The surface this antibody covers consists mainly of two helices and the short loop between them, a patch that mixes aromatic side chains, charged groups and exposed backbone. It belongs to a PapB/FocB family fimbrial expression transcriptional regulator from Escherichia coli.

Target sequence: MKLDEYIIDDRQNYSFPITRKGKITAGALPEEHFWLLIDISPIYSEKLIKAMQEHLVYGIPRKEVCEKHRVSNSYLSTGLNKLYHVNRTILKIISFYHEAKENS

Starting antibody Fv, heavy and light chains: VH: QITLKESGPTLVKPTQTLTLTCSFSGFSDSFFFLPAGWIRQPPGKALEWLALIKAAGTEIHTTSLKTRLTISKDTSKNQVVLTMTNMDPVDTATYYCAYHNQLSEDQGPTVIIWGQGTTVTVSS VL: ELVLTQPPSVSAAPGQKVTISCSGSSSNIGSYGVSWYQQLPGTAPKLLIYDNNKRPSGIPDRFSGSKSGTSATLGITGLQTGDEADYYCGTTDSSTGETVFGGGTELTVL

The two are predicted to dock like this:
């Protein structure tokens, strides 16, 4: 069973917008979920956070968020990769909880 | 154009709990998503960083005061609240609200905007 | 516990230049960029320098900063009487995530 399938079934009526490698589909991330990921990340830049929020939560294309917030495409990629790493780690942690839940 | 305004009591008795509120304004869309916190300065002494709270509620406190400090935020009111228990005359200081940002990749969270400060005296 | 050490005072005549040092360790100045703050008498501090040597909009270029190893320096040229203030260095401690400040330096313009 793939990890993303397991996560989709966690609450039976709840799914995360998560790809196979922990990447997040643009525009599909709930705003509260975005802020939780930011809080446990090493990201503090206002410009980068706003660009990432607009991309991940509101689905605005990378080119537009980079121009609007004056961040380079490479800086945006660095920030997104940091969040993807955090998200991938969470997915691994969640699998331990789902295994314990299934065994009980 | 983000502005910060501290409010709360100016006089507190020893052993009482201090509650200070920082009101944020000047945000374009949402309340805020950057770390916000508190710094104090006893009369004639150096700045002492106290605590910050991140967008989703994660707190960081100065180690020496962590058992006495609680920081929270109310996004509906654009406010950050500091609570400090068991006040003592040595805690007499000007308390500043602070807005933290990272302005370059190699810098940690940096205080970029300070409130005007509120002076709190702890006396019998 | 002063994590960052600054001289308690410095002085120079109007038009002269002065430097203010800030000494730390590998866990702070050695790991993160340094900021500098100006506190005029009776006012809140103001950001003067960030990321070692960068100036926010509105800060004149006679204020400069540098970092070498675990030490940082604020430079002020063309001193004016309005520069009389307390100056603080600040940074992040990599082991705790806390913001740490130096003890402050009182600048007197004679």
């Amino acid at each position: 069973m793939k990890l993303d399938e397991y996560i989709i079934d966690d609450r039976q009526n709840y799914s995360f917008p998560i790809t196979r490698k922990g990447k997040i589909t643009a525009g599909a991330l709930p705003e509260e979920h975005f802020w939780l990921l930011i809080d446990i990340s090493p990201i503090y830049s206002e410009k980068l956070i706003k660009a990432m929020q607009e991309h991940l939560v509101y689905g605005i294309p990378r080119k537009e968020v980079c121009e609007k917030h004056r961040v380079s495409n490479s800086y945006l990629s660095t920030g997104l990769n940091k969040l993807y790493h955090v998200n991938r780690t969470i997915l691994k942690i969640i699998s331990f909880y789902h295994e314990a839940k299934e065994n009980s | 154009q983000i502005t910060l305004k501290e409010s709360g009591p100016t006089l507190v008795k020893p052993t009482q709990t201090l509650t200070l509120t920082c009101s944020f304004s000047g945000f374009s869309d949402s309340f805020f998503f950057l770390p916000a916190g508190w710094i104090r300065q006893p009369p004639g002494k150096a700045l002492e960083w106290l605590a910050l709270i991140k967008a989703a509620g994660t707190e960081i406190h100065t180690t020496s005061l962590k058992t006495r400090l609680t920081i929270s935020k109310d996004t509906s009111k654009n406010q950050v609240v500091l609570t400090m228990t068991n006040m003592d005359p040595v805690d007499t200081a000007t308390y500043y609200c602070a807005y933290h940002n990272q302005l370059s990749e190699d810098q940690g969270p940096t205080v970029i905007i300070w409130g005007q400060g509120t002076t709190v005296t702890v006396s019998s | 516990e002063l994590v960052l050490t600054q001289p308690p005072s410095v002085s120079a005549a109007p038009g002269q230049k002065v430097t203010i040092s800030c000494s730390g360790s590998s866990s702070n100045i050695g790991s993160y960029g340094v900021s500098w703050y100006q506190q005029l008498p009776g006012t809140a501090p103001k950001l003067l320098i960030y990321d070692n040597n960068k100036r926010p909009s509105g800060i004149p270029d006679r204020f400069s900063g540098s970092k070498s190893g675990t030490s940082a320096t604020l430079g002020i040229t063309g001193l004016q009487t309005g520069d009389e203030a307390d100056y603080y260095c600040g940074t992040t401690d990599s082991s705790t995530g806390e913001t740490v400040f130096g003890g402050g330096t009182e600048l007197t313009v004679l």

Every structure and binding outcome here comes from computational prediction rather than measurement. Residues are numbered sequentially along each chain, not by an antibody scheme.

At the start, the heavy chain makes the contacts. Its CDR-H1 lies against target W35, Y44, E46, I49 and K50, CDR-H2 gathers around target D39, and CDR-H3 meets target Y44, S45, E46 and Y75. Each variant makes one substitution in the best design so far, which is initially the starting antibody.

Q: True or false: heavy T58R is predicted to strengthen binding to the target.

A: False; predicted binding is essentially unchanged. In CDR-H2, threonine hydrogen-bonds to target D39 through both backbone and side chain. Arginine keeps the backbone bond but directs its side chain to the backbone of D39, while heavy K54 and Q102 each lose a hydrogen bond to target Y44. The exchange brings no evident advantage, and threonine stays.

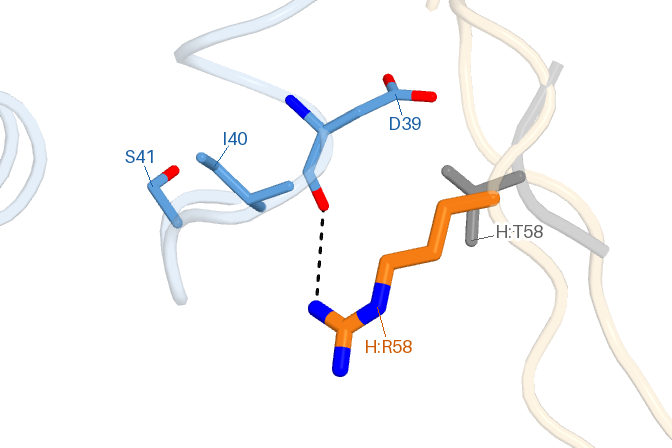
Heavy T58R near target D39, I40 and S41, with the old side chain in gray, the new one in orange and target residues in blue. Here and below, any dashes link polar atoms that lie close in one sampled model; the text counts only contacts that most of the models share.

Q: True or false: in the model, the heavy F33W variant binds less tightly than the best design so far.

A: False; modelled binding is roughly equal. This CDR-H1 phenylalanine rests against target W35, E46, I49 and K50. The larger tryptophan keeps all but I49, so another aromatic ring seems able to do much the same job. Phenylalanine is retained.

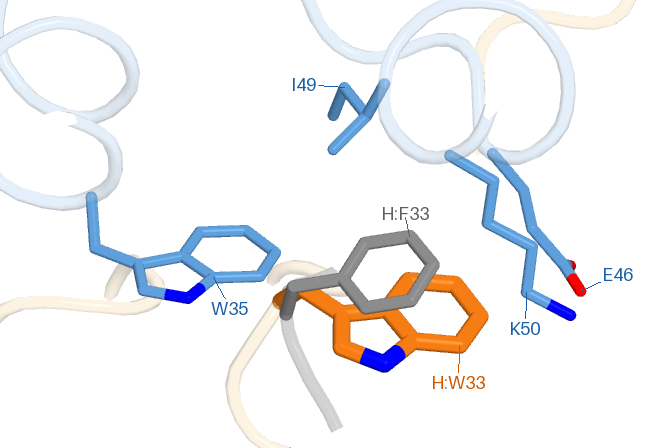
Heavy F33W beside target W35, E46, I49 and K50.

Q: Is predicted binding diminished in the heavy F33Y variant?

A: No, it is undiminished, staying about level. Tyrosine adds a hydroxyl to the ring and touches only target W35 and K50. All three aromatic residues share those two partners, which suggests that contact with target E46 and I49 is dispensable at this position. The substitution is not carried forward.

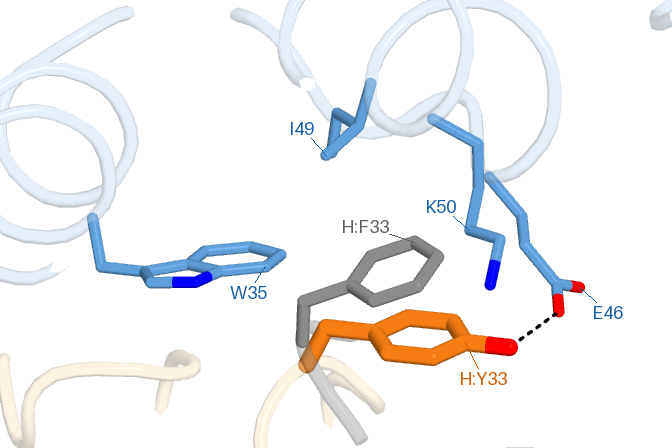
Heavy F33Y with target W35, E46, I49 and K50.

Q: True or false: heavy A56D strengthens computed binding.

A: False; computed binding gets weaker. This CDR-H2 alanine nestles against target W35, L36 and D39, and its backbone hydrogen-bonds to D39. The variant cannot be placed reliably on the target, but a plausible cause is repulsion between the new aspartate and target D39. Alanine stays.

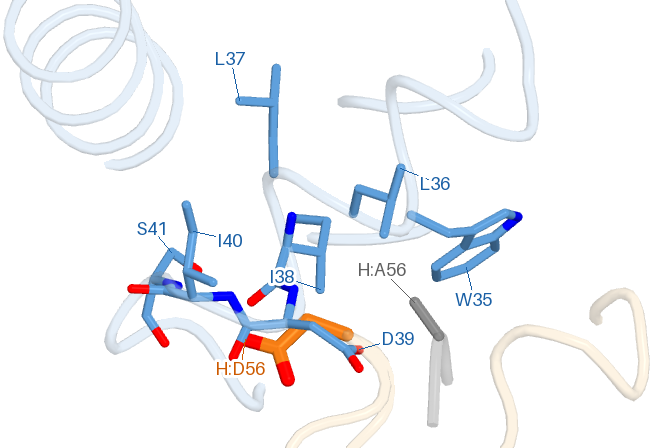
Heavy A56D laid onto the earlier design's pose, near target W35, L36 and D39.

Q: True or false: the heavy Q102H variant is expected to bind less tightly than the best design so far.

A: True, it is expected to bind less tightly. From CDR-H3, the glutamine side chain hydrogen-bonds to the backbone of target Y44 and S45. The histidine variant has no dependable pose, though a rigid ring may be unable to reproduce the bonds of a flexible amide. Glutamine is kept.

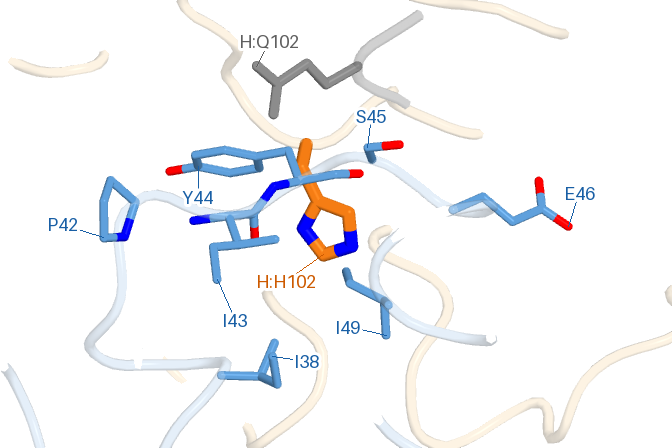
Heavy Q102H superimposed on the earlier design's pose, by target Y44, S45 and E46.

Q: Is modelled binding diminished in the heavy K54R variant?

A: No; it is enhanced. Lysine in CDR-H2 hydrogen-bonds to target Y44 and the backbone of target D39. Arginine instead bonds to the backbone of target I38, D39, S41 and I43, while still lying against Y44. Its broad guanidinium group can donate to several carbonyls where the helix runs into the loop, which probably outweighs the loss of a backbone bond between heavy Q102 and target Y44. K54R is carried forward.

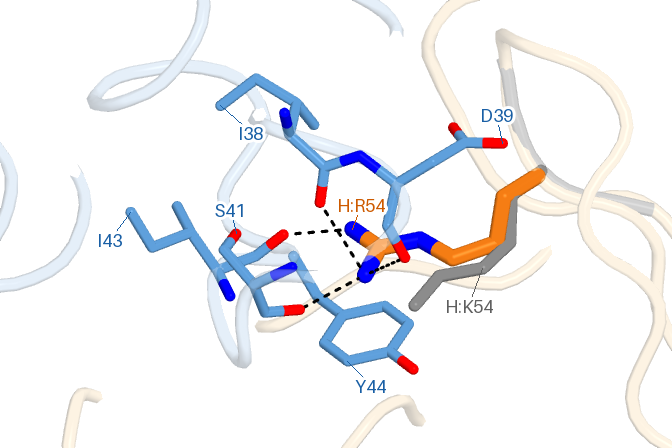
Heavy K54R among target I38, D39, S41, I43 and Y44.

Q: True or false: heavy A55H strengthens predicted binding.

A: True, predicted binding improves. Both alanine and histidine at this CDR-H2 position touch target W35 and make a backbone hydrogen bond to target D39. The imidazole may cover the tryptophan better than a methyl group does, but the unchanged partners do not explain the gain. A55H joins K54R in the best design so far.

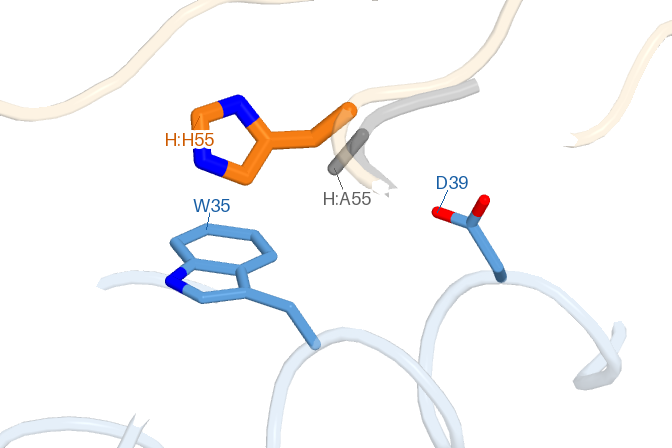
Heavy A55H next to target W35 and D39.

Q: True or false: the heavy F32R variant is computed to bind less tightly than the best design so far.

A: True, it is computed to bind far less tightly. By this stage, heavy F32 in CDR-H1 contacts target W35, E46, I49 and K50, the patch that heavy F33 occupied at the start. With arginine, no reliable arrangement emerges. Replacing a nonpolar ring with a positive charge near target K50 is a likely cause, and phenylalanine remains.

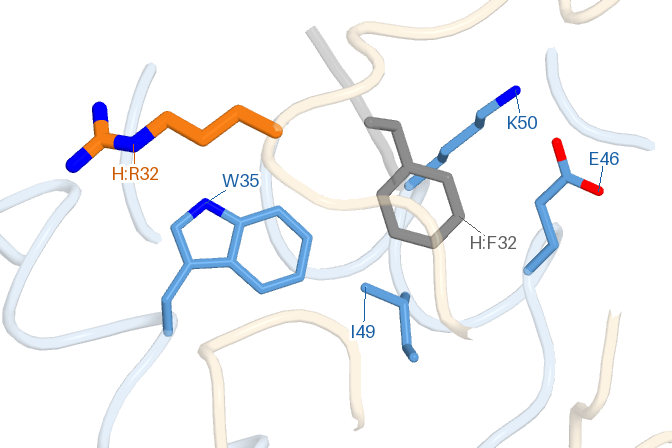
Heavy F32R laid onto the earlier design's pose, with target W35, E46, I49 and K50.

Q: Is predicted binding diminished in the heavy P109I variant?

A: Yes, greatly diminished. Proline in CDR-H3 sits against target Y44, whereas the isoleucine variant's placement is uncertain. Since both residues are nonpolar, proline's compact shape or its restraint on the loop backbone may be what counts. Proline stays.

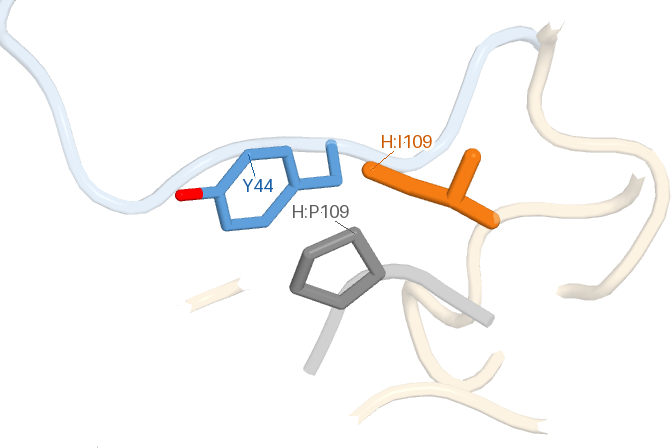
Heavy P109I beside target Y44.

Q: True or false: heavy R54W strengthens modelled binding.

A: False; modelled binding gets much weaker. Arginine bonds to the target backbone at I38, D39, S41 and I43, and with tryptophan the model settles on no trustworthy complex. A bulky indole with a single donor presumably cannot replace that network, so arginine is retained.

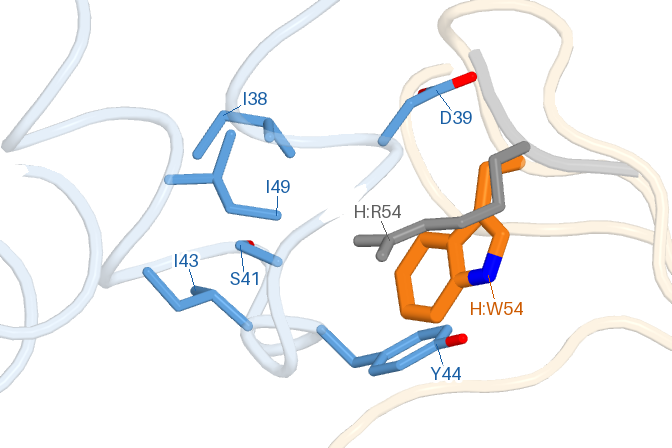
Heavy R54W overlaid on the earlier design's pose, among target I38, D39, S41, I43 and Y44.

Q: True or false: the heavy P35T variant is predicted to bind less tightly than the best design so far.

A: False; it is predicted to bind far more tightly. Threonine touches target Y44 from CDR-H1 just as proline does, and the differences appear elsewhere. Heavy D29 gains a salt bridge with target K50, heavy L52 meets target Y44, and heavy Y99 hydrogen-bonds to target E46, while heavy L34 loses contact with E46. Removing proline's constraint may let the loop and its neighbors settle more favorably. P35T is carried forward with K54R and A55H.

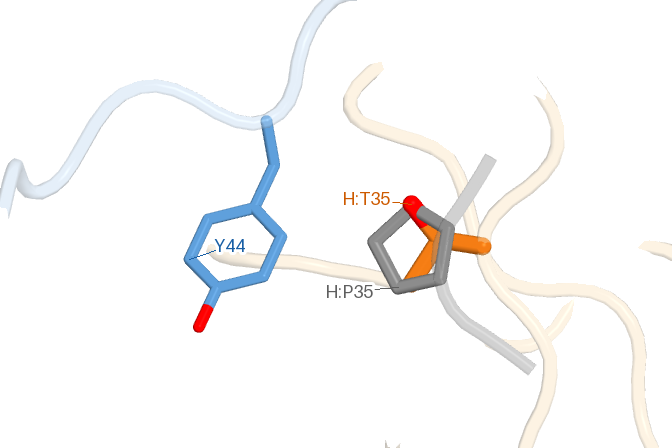
Heavy P35T next to target Y44.

Q: Is computed binding diminished in the heavy R54L variant?

A: Yes, sharply diminished. Leucine still touches target D39 and Y44, but its side chain cannot hydrogen-bond. Heavy Q102 also loses its bonds to the target loop, and heavy L52 leaves target Y44. New contacts of heavy F33 with target I49 and heavy H55 with target I38 apparently cannot compensate. Arginine stays.

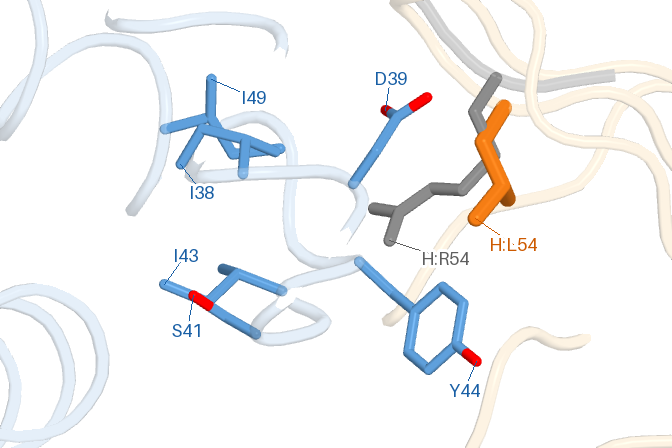
Heavy R54L with target I38, D39, S41, I43 and Y44.

Q: True or false: heavy R54S is expected to strengthen binding.

A: False; much weaker binding is expected. The variant's pose is too uncertain to read contacts from. Serine can donate a hydrogen bond, but it is probably too short to span the target backbone groups that arginine reaches. It is not adopted.

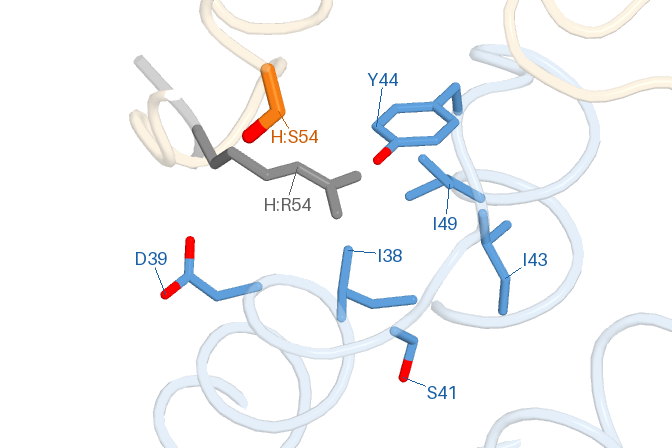
Heavy R54S near target I38, D39, S41, I43 and Y44.

Q: True or false: in the model, the heavy R54K variant binds less tightly than the best design so far.

A: True, modelled binding is far weaker. Restoring lysine preserves the charge and the bonds to the backbone of target D39 and S41, but loses those to I38 and I43. Heavy Q102 again gives up its bonds to the target loop, although heavy F33 gains contact with target I49. Positive charge alone seems insufficient without the guanidinium's spread of donors, and arginine is kept.

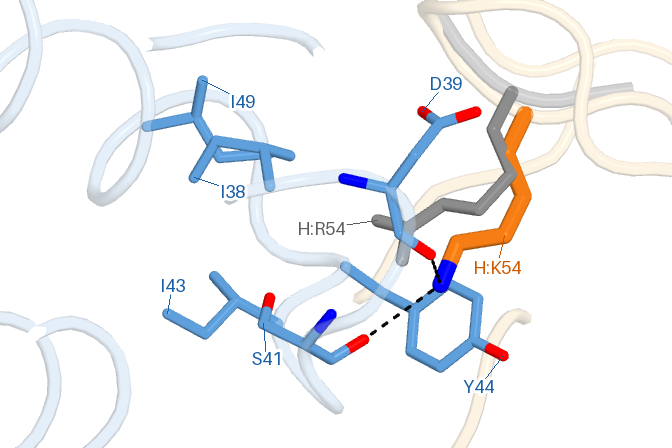
Heavy R54K among target I38, D39, S41, I43 and Y44.

Q: Is predicted binding diminished in the heavy R54M variant?

A: Yes, severely diminished. No reliable pose is found. Methionine is long and flexible but has neither arginine's charge nor its donors for the target backbone, which suggests that reach alone is also insufficient. Arginine remains.

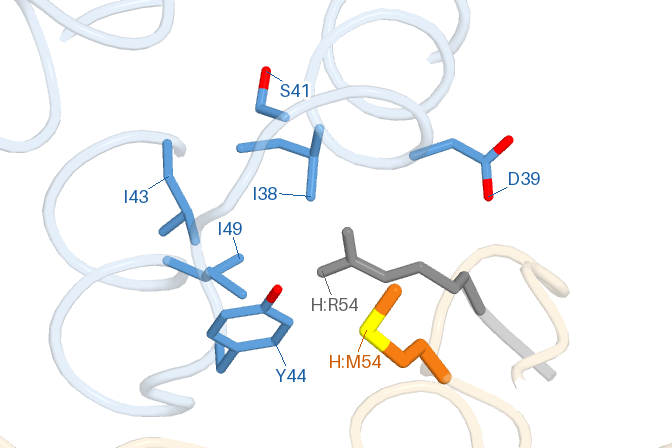
Heavy R54M beside target I38, D39, S41, I43 and Y44.

Q: True or false: heavy A56F strengthens computed binding.

A: False; computed binding gets weaker. Phenylalanine keeps alanine's contacts with target W35, L36 and D39, including the backbone hydrogen bond, and also reaches target E32. The contacts therefore do not explain the decline. Taken with A56D, it hints that a small side chain fits best against this helix, and alanine stays.

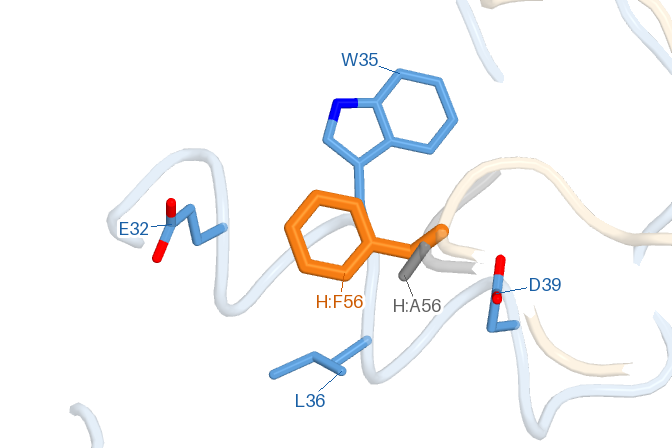
Heavy A56F with target E32, W35, L36 and D39.

Q: True or false: the heavy Q102L variant is predicted to bind less tightly than the best design so far.

A: True, it is predicted to bind far less tightly. Leucine lacks the amide that bonds to the backbone of target Y44 and S45, and the variant cannot be positioned with confidence. Since polar histidine also fares worse here, both hydrogen bonding and its geometry probably matter. Glutamine is retained.

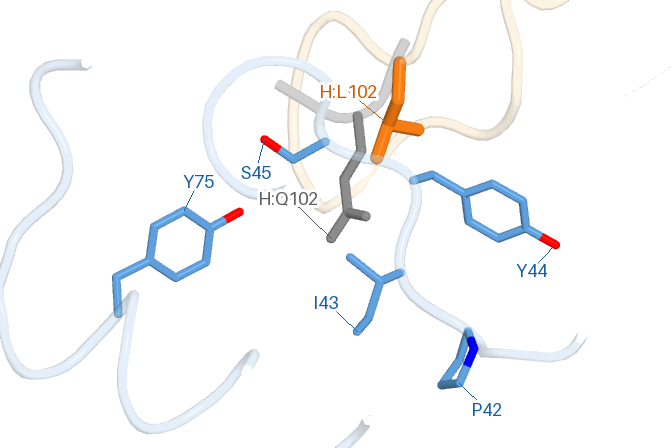
Heavy Q102L near target Y44, S45 and Y75.

The best design overall carries heavy P35T, K54R and A55H, with the light chain unchanged. Its predicted binding is far better than that of the starting antibody, and its interface is modelled with confidence.

Final sequence: VH: QITLKESGPTLVKPTQTLTLTCSFSGFSDSFFFLTAGWIRQPPGKALEWLALIRHAGTEIHTTSLKTRLTISKDTSKNQVVLTMTNMDPVDTATYYCAYHNQLSEDQGPTVIIWGQGTTVTVSS VL: ELVLTQPPSVSAAPGQKVTISCSGSSSNIGSYGVSWYQQLPGTAPKLLIYDNNKRPSGIPDRFSGSKSGTSATLGITGLQTGDEADYYCGTTDSSTGETVFGGGTELTVL

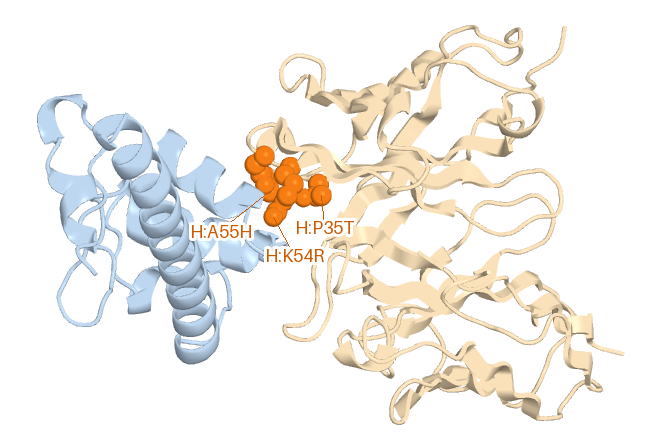
The whole final complex, with the target in pale blue, the antibody in pale orange and the side chains that differ from the start as orange spheres.

Against this target, the predictions favor a binder that hydrogen-bonds to the exposed backbone from target I38 to E46. Arginine at heavy 54 serves the beginning of that stretch, and glutamine at heavy 102 and asparagine at heavy 101 serve its end. Alongside them, the backbone of heavy 55 to 58 holds target D39.

Around this polar core, the predictions favor covering the target's aromatic residues. Target W35 takes phenylalanine at heavy 32, an aromatic ring at heavy 33, histidine at heavy 55 and a small alanine at heavy 56. Target Y44 takes leucine at heavy 52, proline at heavy 109 and threonine rather than proline at heavy 35, a choice that comes with polar links from heavy D29 to target K50 and from heavy Y99 to target E46.

The changes to avoid, according to the model, are an acidic or bulky residue at heavy 56, arginine in place of the ring at heavy 32, and isoleucine in place of proline at heavy 109. Above all, it disfavors replacing heavy R54 or Q102 with side chains that match their size, polarity or charge but cannot reproduce their hydrogen bonds to the target backbone.